# Mutations of a 72-residue minibinder against the Naegleria EF1B beta/delta guanine nucleotide exchange domain

The target is the guanine nucleotide exchange domain-containing protein of the translation elongation factor EF1B beta/delta subunit from Naegleria.

Target sequence: MAPKITKSQLILLVKPDLPDGPEDETAEQMNQRMDQHLADLEKRIRDISIEFLEWGEIRKEDFAFGLKVLRVVATIHDDSKVSLDKVTGLFYNEEEDEPVMEGVSSCEVEAWNKL

Starting binder sequence: QFNISRLLAPFSKREQRRILKAINKHFPPKLVRRLKKGKLTKAGQKRVRRFIRFVYIQLRKKREEEKKKKKQ

Structure prediction before any mutation:
Amino acid sequence: MAPKITKSQLILLVKPDLPDGPEDETAEQMNQRMDQHLADLEKRIRDISIEFLEWGEIRKEDFAFGLKVLRVVATIHDDSKVSLDKVTGLFYNEEEDEPVMEGVSSCEVEAWNKL
Amino acid sequence: QFNISRLLAPFSKREQRRILKAINKHFPPKLVRRLKKGKLTKAGQKRVRRFIRFVYIQLRKKREEEKKKKKQ
């Protein structure tokens, strides 16, 4: 009998790296630019198509000082080519300490649950 | 050269503590360790400067709003 295919849910915090804006930018203008930056990141995440990986809810979360992060839910098939490290590696290379996705500062795993 | 104390100098001591706590939570552990040792890469320095500048702009707005309230 073939092994049962199980799935895992990943909850990731994708932390943005917002480029500097104009010298005279107000906090309101910067907040608008942050929101657009996060919307652009969400669109790029949604455009990633990898077998055995399904994107779930993506929402903005407040972090500190008006900074926001993306909370990203993903589902992966266990025992597939897609691992936790492969998914986080779409955003940030932990081994080299370098961003992979433009506009991302880091990626933190908030949760990893078997389903 | 990169100097986190100079970048944080415009902030109060309470704000500096909050900013450092947020940096520890926002950035990857390897970057935070390099920051504490004074050995950030150029890329790491740029990311930390951007973060601190973001905070400066946000807290400057808060201070301006508080000054207006106290004048009224």

The structures described here, and the direction of every change in binding, were computed and have not been confirmed by experiment.

## Helix 4 beside the Asp17–Asp20 loop

The first design carried p.Arg50Trp, in helix 4 of the binder. Arg50 formed a salt bridge with target Asp17 and packed against target Pro19. The mutation was predicted to weaken binding greatly. Trp50 instead packed on target Leu18 and hydrogen-bonded to its backbone. Nearby, binder Arg53 lost its salt bridge with target Asp20, Phe51 its contact with Phe63, and Phe54 its contact with Leu18. A likely reason is that a bulky, neutral ring cannot replace a positive charge beside these acidic residues. The starting design remained the best design so far.

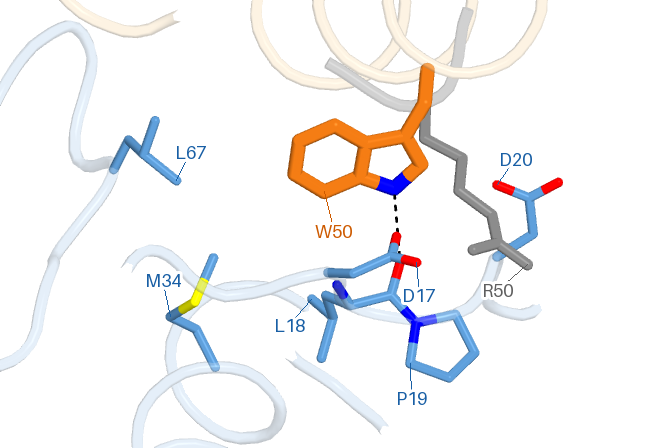
Close-up of p.Arg50Trp with target residues Asp17, Leu18, Pro19, Asp20, Met34 and Leu67; the old side chain is gray, the new one orange and the target's residues blue. The close-ups each come from a single predicted structure, whose polar contacts are dashed; a bond that most other predictions lack is treated as absent in the text.

## Helix 2 over the Phe63–Phe65 strand

The next design tested p.Ala22Glu. Ala22 lay in helix 2 of the binder, against target Phe63 and Phe65. Predicted affinity was essentially unchanged, and the mutation was not carried forward. Glu22 kept Phe65 and reached target Ala64, but gave up Phe63, which binder Phe51 also lost. Binder Arg34 and Arg47 gained packing on target Asp97 and Asp17, respectively. These small gains may have offset the losses, although the contacts do not settle the matter.

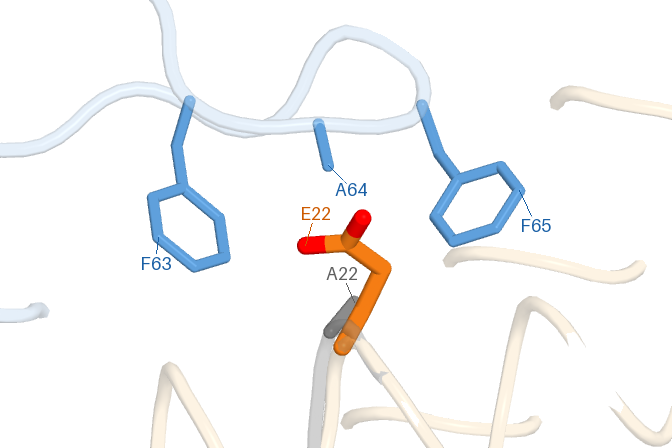
Close-up of p.Ala22Glu with target residues Phe63, Ala64 and Phe65.

In p.Lys25Ala, the mutation removed a long, charged side chain from helix 2. Lys25 packed on target Phe63, while its backbone hydrogen-bonded to target Lys15. The design was predicted to bind about as well as the best design so far, which stayed in place. Ala25 retained both contacts, and binder Arg34 also packed on target Asp97. Because the hydrogen bond came from the backbone, it did not need the lysine side chain, which probably contributed little here.

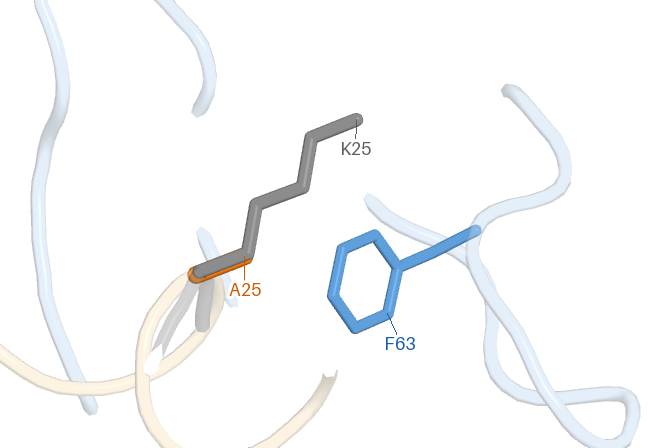
Close-up of p.Lys25Ala with target residue Phe63.

The design with p.Ile19Phe enlarged another helix 2 side chain. Ile19 packed on target Phe65. The mutation was predicted to impair binding, so isoleucine was kept. Phe19 made only slight contact with Phe65, and binder Phe51 no longer packed on target Phe63. The larger, flat ring probably suited this spot less well than the compact isoleucine, even though both are hydrophobic.

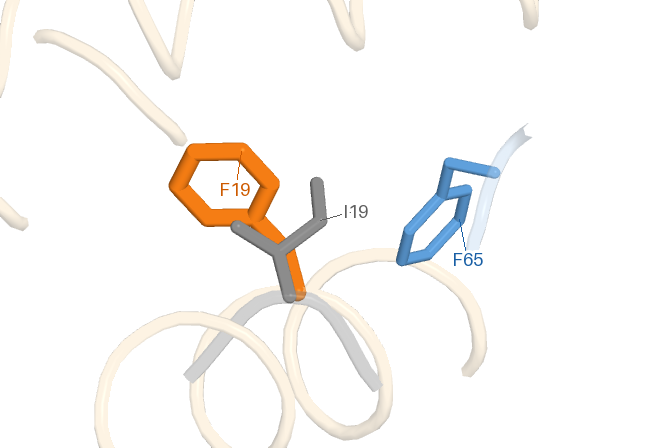
Close-up of p.Ile19Phe with target residue Phe65.

## The loop after helix 2, near Ser105

Binder Phe27 sat in the loop following helix 2 and only grazed target Ser105. The p.Phe27Leu design replaced its aromatic ring with a smaller hydrophobic side chain. Predicted affinity was lower, and Phe27 was retained. Leu27 touched Ser105 just as lightly, while binder Phe51 lost its packing on target Phe63. That loss also occurred in the neutral p.Ala22Glu design, so it is not a sufficient explanation. Phe27 may matter more for supporting the binder's own shape than for touching the target.

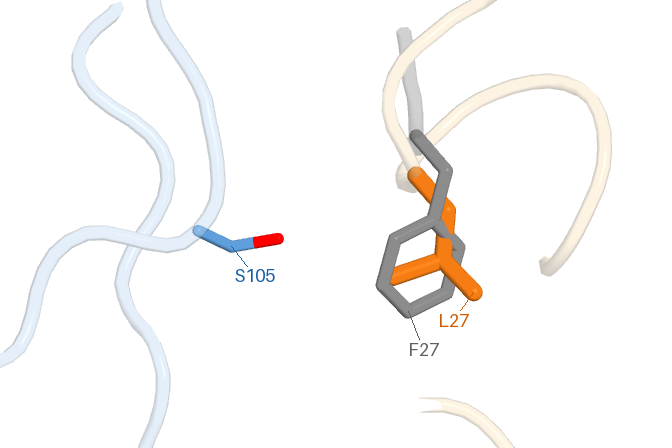
Close-up of p.Phe27Leu with target residue Ser105.

A second replacement at this position, p.Phe27Val, started from the same light contact between Phe27 and target Ser105. It was predicted to weaken binding by a large margin, and the best design so far did not change. Val27 had no steady contact with the target. Binder His26 gained packing on Ser105, but Ala22 and Phe51 both lost Phe63. The result fits the idea that the loop needs the bulk of phenylalanine, though the direct contacts alone cannot prove it.

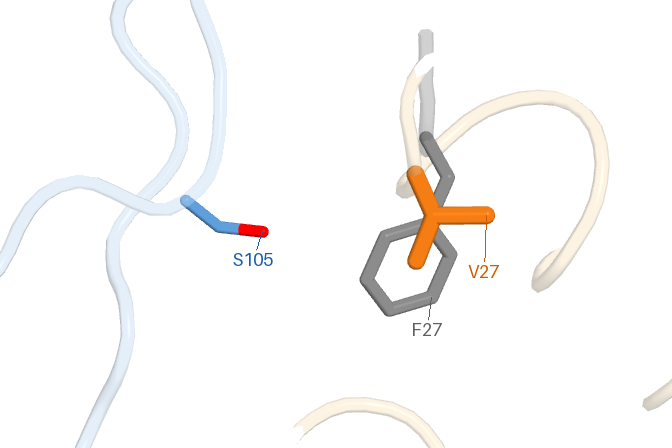
Close-up of p.Phe27Val with target residue Ser105.

## Helix 4 at Met30 and Leu67

In helix 4, binder Phe54 packed on target Leu18, Met30, Met34, Gly66 and Leu67. The p.Phe54Ala design cut this large ring back to a single methyl group. The mutation was predicted to strengthen binding and was carried forward, making this the best design so far. Ala54 kept only Met30 and Leu67, and binder His26 lost its packing on Leu67. The contact list therefore does not explain the gain. One possibility is that the smaller side chain relieved crowding between helix 4 and the target.

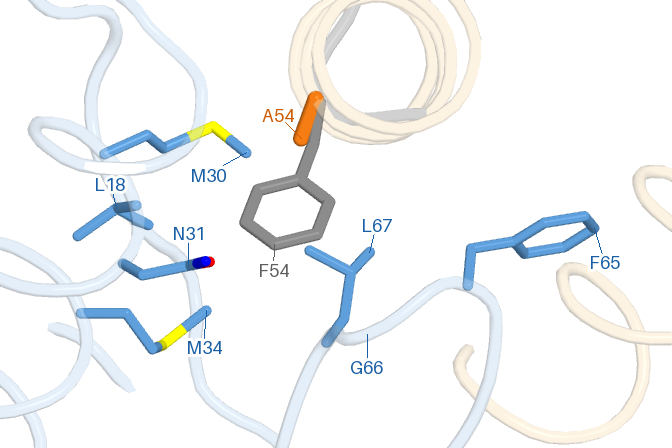
Close-up of p.Phe54Ala with target residues Leu18, Met30, Asn31, Met34, Phe65, Gly66 and Leu67.

## Helix 3 beside Glu94, Glu95 and Asp97

With Ala54 in place, p.Arg34Asn was tested in helix 3. Arg34 formed a salt bridge with target Asp97. Predicted affinity barely moved, and arginine was retained. Asn34, shorter and uncharged, lost the salt bridge and made only marginal contact with Asp97. That single charge pair probably added little to the predicted binding.

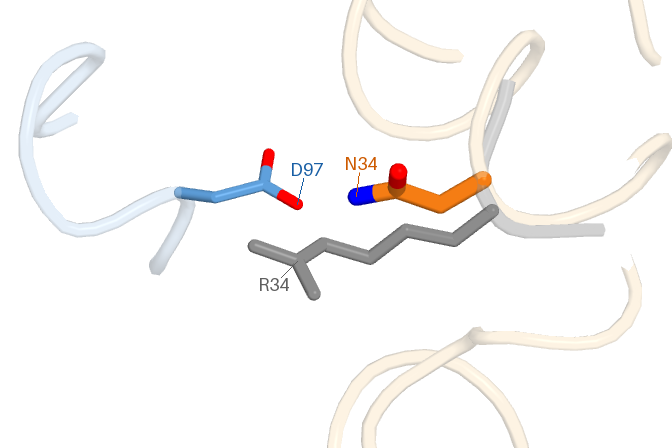
Close-up of p.Arg34Asn with target residue Asp97.

The p.Lys30Arg design exchanged one positive side chain for another in helix 3. Lys30 hydrogen-bonded to the backbone of target Glu94 and packed on target Asp97. The outcome was predicted to be level with the best design so far, so lysine stayed. Arg30 kept those contacts and added a hydrogen bond to the backbone of Glu95. Since the charge was unchanged, the extra bond may simply have been worth little.

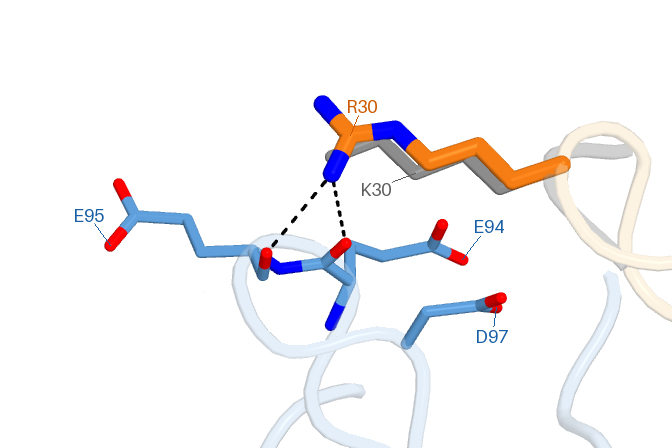
Close-up of p.Lys30Arg with target residues Glu94, Glu95 and Asp97.

## The loop into helix 3, near Tyr92

Binder Pro28, in the loop leading into helix 3, packed on target Tyr92 and Ser106. The mutation p.Pro28Ser replaced it with a small polar residue. The design was predicted to improve binding and became the best design so far, now carrying both p.Phe54Ala and p.Pro28Ser. Ser28 still packed on Tyr92 and gained hydrogen bonds to Tyr92 and Asp97, while its contact with Ser106 was lost. The backbone of binder Leu31 also hydrogen-bonded to Asp97, and Arg47 packed on target Asp17. Serine's hydroxyl group, which proline lacks, plausibly suited this polar patch.

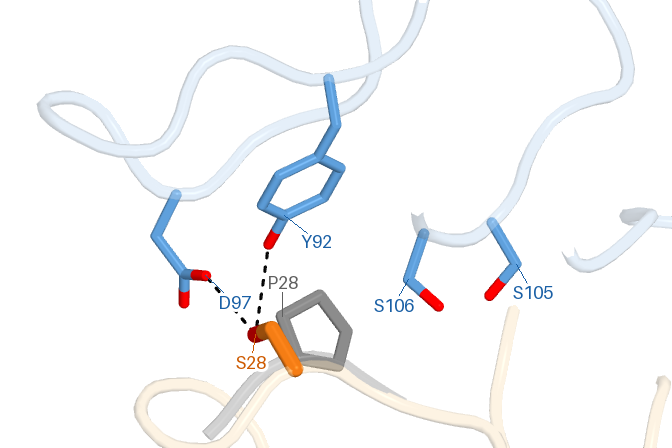
Close-up of p.Pro28Ser with target residues Tyr92, Asp97, Ser105 and Ser106.

## Helices 3 and 4 around the established contacts

In the p.Gln58Tyr design, the mutation lay in helix 4. Gln58 packed on target Met30 and Phe65 and hydrogen-bonded to target Asn31. The change was predicted to leave affinity about where it was, and glutamine was kept. Tyr58 packed on Phe65 and Gly66 but lost the hydrogen bond to Asn31, and binder Ala54 lost Leu67. The added aromatic contact may have roughly balanced what was given up.

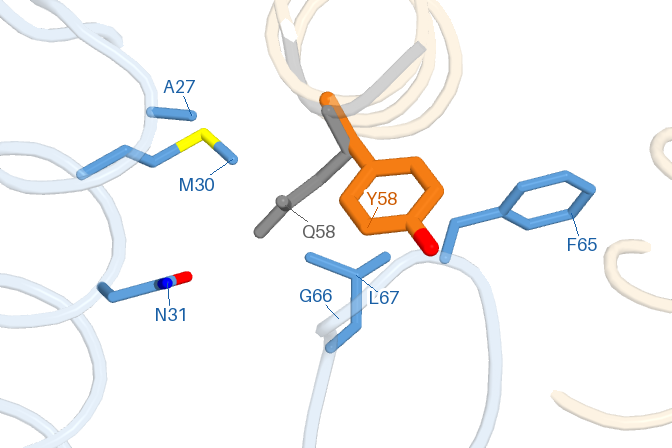
Close-up of p.Gln58Tyr with target residues Ala27, Met30, Asn31, Phe65, Gly66 and Leu67.

The p.Val32Ile design altered helix 3 at a residue with no steady contact with the target. No meaningful change in affinity was predicted, and valine stayed. Ile32 made no steady contact either. A slightly larger hydrophobic side chain away from the target would be expected to have little direct effect.

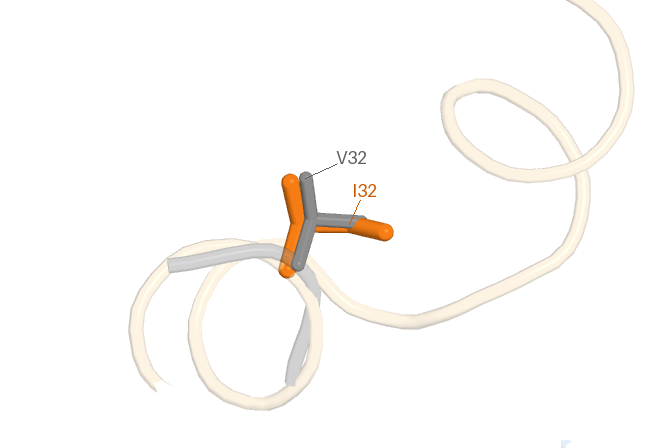
Close-up of p.Val32Ile, with no target residue close enough to be drawn.

The loop residue Phe27 was changed again in p.Phe27Pro. In the best design so far, it lightly touched target Ser105 and Ser106. The mutation was predicted to impair binding severely, and Phe27 was retained. Pro27 made no steady target contact. Binder Arg47 gained a hydrogen bond to Tyr92, a salt bridge with Asp97 and packing on Ser105, but Ala22 lost Phe65, and Lys25 lost both its backbone hydrogen bond to Lys15 and its packing on Phe63. Proline removes the aromatic bulk and also restricts the backbone, so either effect could have disturbed the loop.

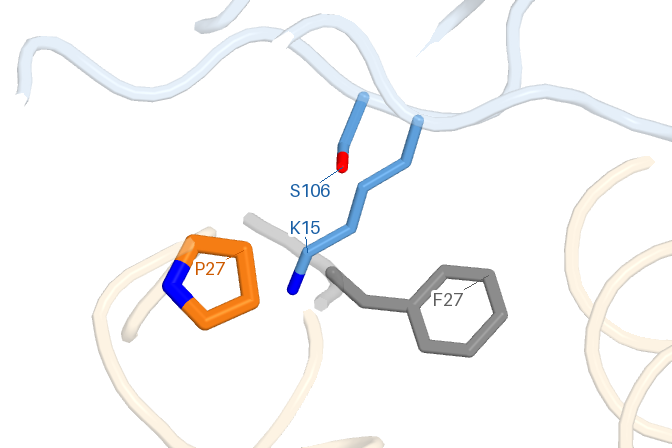
Close-up of p.Phe27Pro, with the old binder laid onto the new pose and target residues Lys15 and Ser106.

The mutation p.Lys30Arg was then repeated in the background containing Ser28. Lys30 again hydrogen-bonded to the backbone of target Glu94 and packed on Asp97. Predicted affinity was again nearly the same, and lysine was kept. Arg30 once more added a hydrogen bond to the backbone of Glu95. The agreement between the two backgrounds suggests that either positive side chain serves here.

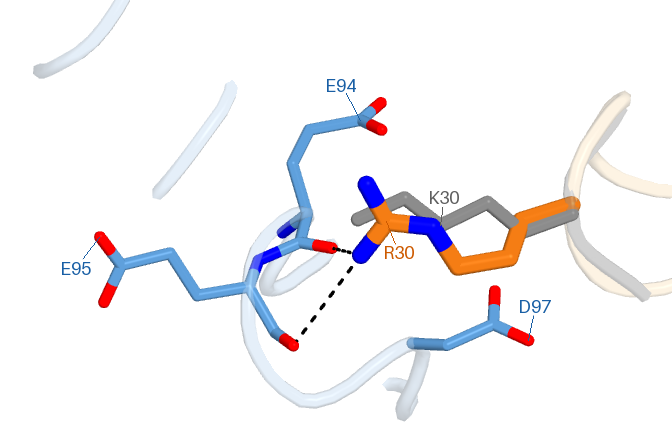
Close-up of p.Lys30Arg in the Ser28 background with target residues Glu94, Glu95 and Asp97.

The p.Lys61Glu design reversed a charge in helix 4. Lys61 formed a salt bridge with target Glu28 and packed on Ala27 and Glu28. Binding was predicted to be much the same, and lysine stayed. Glu61 packed on Ala27 and hydrogen-bonded to its backbone, while binder Arg53 lost its hydrogen bond to the backbone of Pro22. The new bond may have compensated for the lost salt bridge.

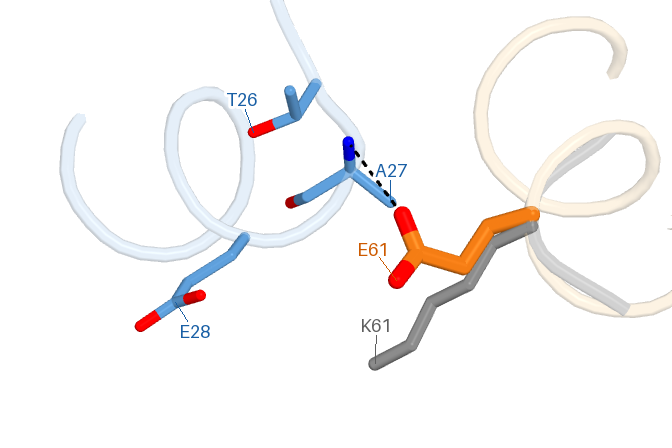
Close-up of p.Lys61Glu with target residues Thr26, Ala27 and Glu28.

In p.Val55Lys, a charged side chain replaced a hydrophobic one in helix 4. Val55 packed on target Phe65. The mutation was predicted to weaken binding, so valine was retained. Lys55 hydrogen-bonded to the backbone of Phe65 instead of packing on its ring. Binder Lys21 and Lys25 gained contact with Phe65, and Ala22 with Leu67, but Ile19 lost Phe65, Ala22 lost Phe63 and His26 lost Pro16. A charged side chain is probably a poor substitute for a hydrophobic one against this aromatic residue.

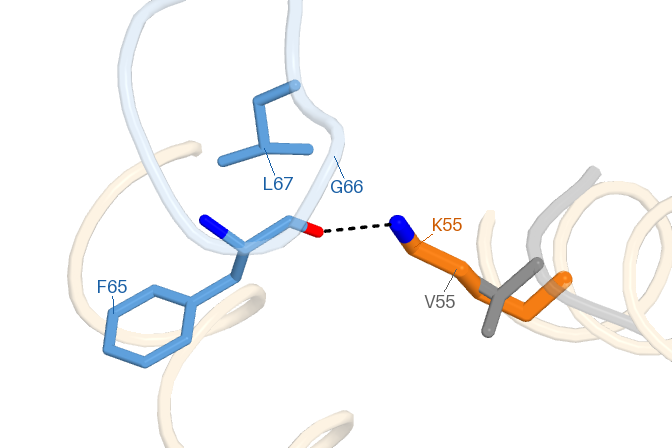
Close-up of p.Val55Lys with target residues Phe65, Gly66 and Leu67.

## The final complex

The best design overall was the one carrying p.Phe54Ala and p.Pro28Ser, with a much higher predicted affinity than the starting design.

Final binder sequence: QFNISRLLAPFSKREQRRILKAINKHFSPKLVRRLKKGKLTKAGQKRVRRFIRAVYIQLRKKREEEKKKKKQ

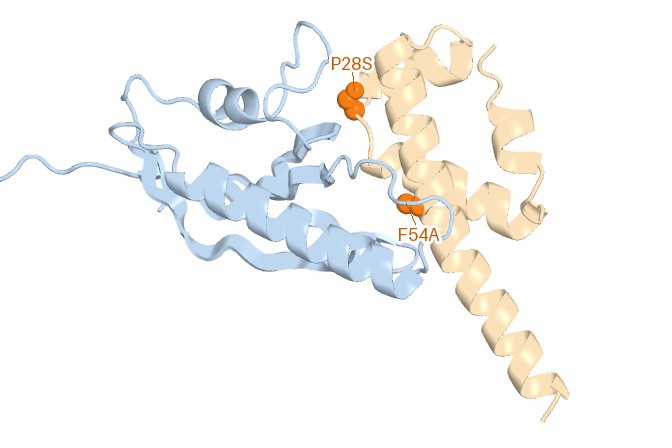
The whole final complex, with the target pale blue, the binder pale orange and the side chains that differ from the start shown as orange spheres.

## What this target wants from a binder

The predictions favor a hydrophobic face against target Phe63, Phe65 and Leu67. Compact Ile19 and Val55 suit Phe65 better than the phenylalanine and lysine tried in their places. Position 54 favors alanine over phenylalanine, so filling more space is not always better.

Beside the acidic loop, Arg50 should stay positive; tryptophan was a costly replacement there. Arg53 also meets Asp20, but was never varied itself. Near Tyr92 and Asp97, a small polar serine at position 28 is favored over proline.

Phe27 should be kept despite its slight target contact: leucine, valine and proline were all predicted to be worse, perhaps because the loop depends on its aromatic bulk.

Positions 22, 25, 30, 32, 34, 58 and 61 tolerated the particular changes tried, which makes them candidates for adjusting other properties. That tolerance was seen one mutation at a time and may not hold for combinations. The main things to avoid are losing the positive charge at position 50, placing a charge at position 55 and disturbing the loop at Phe27.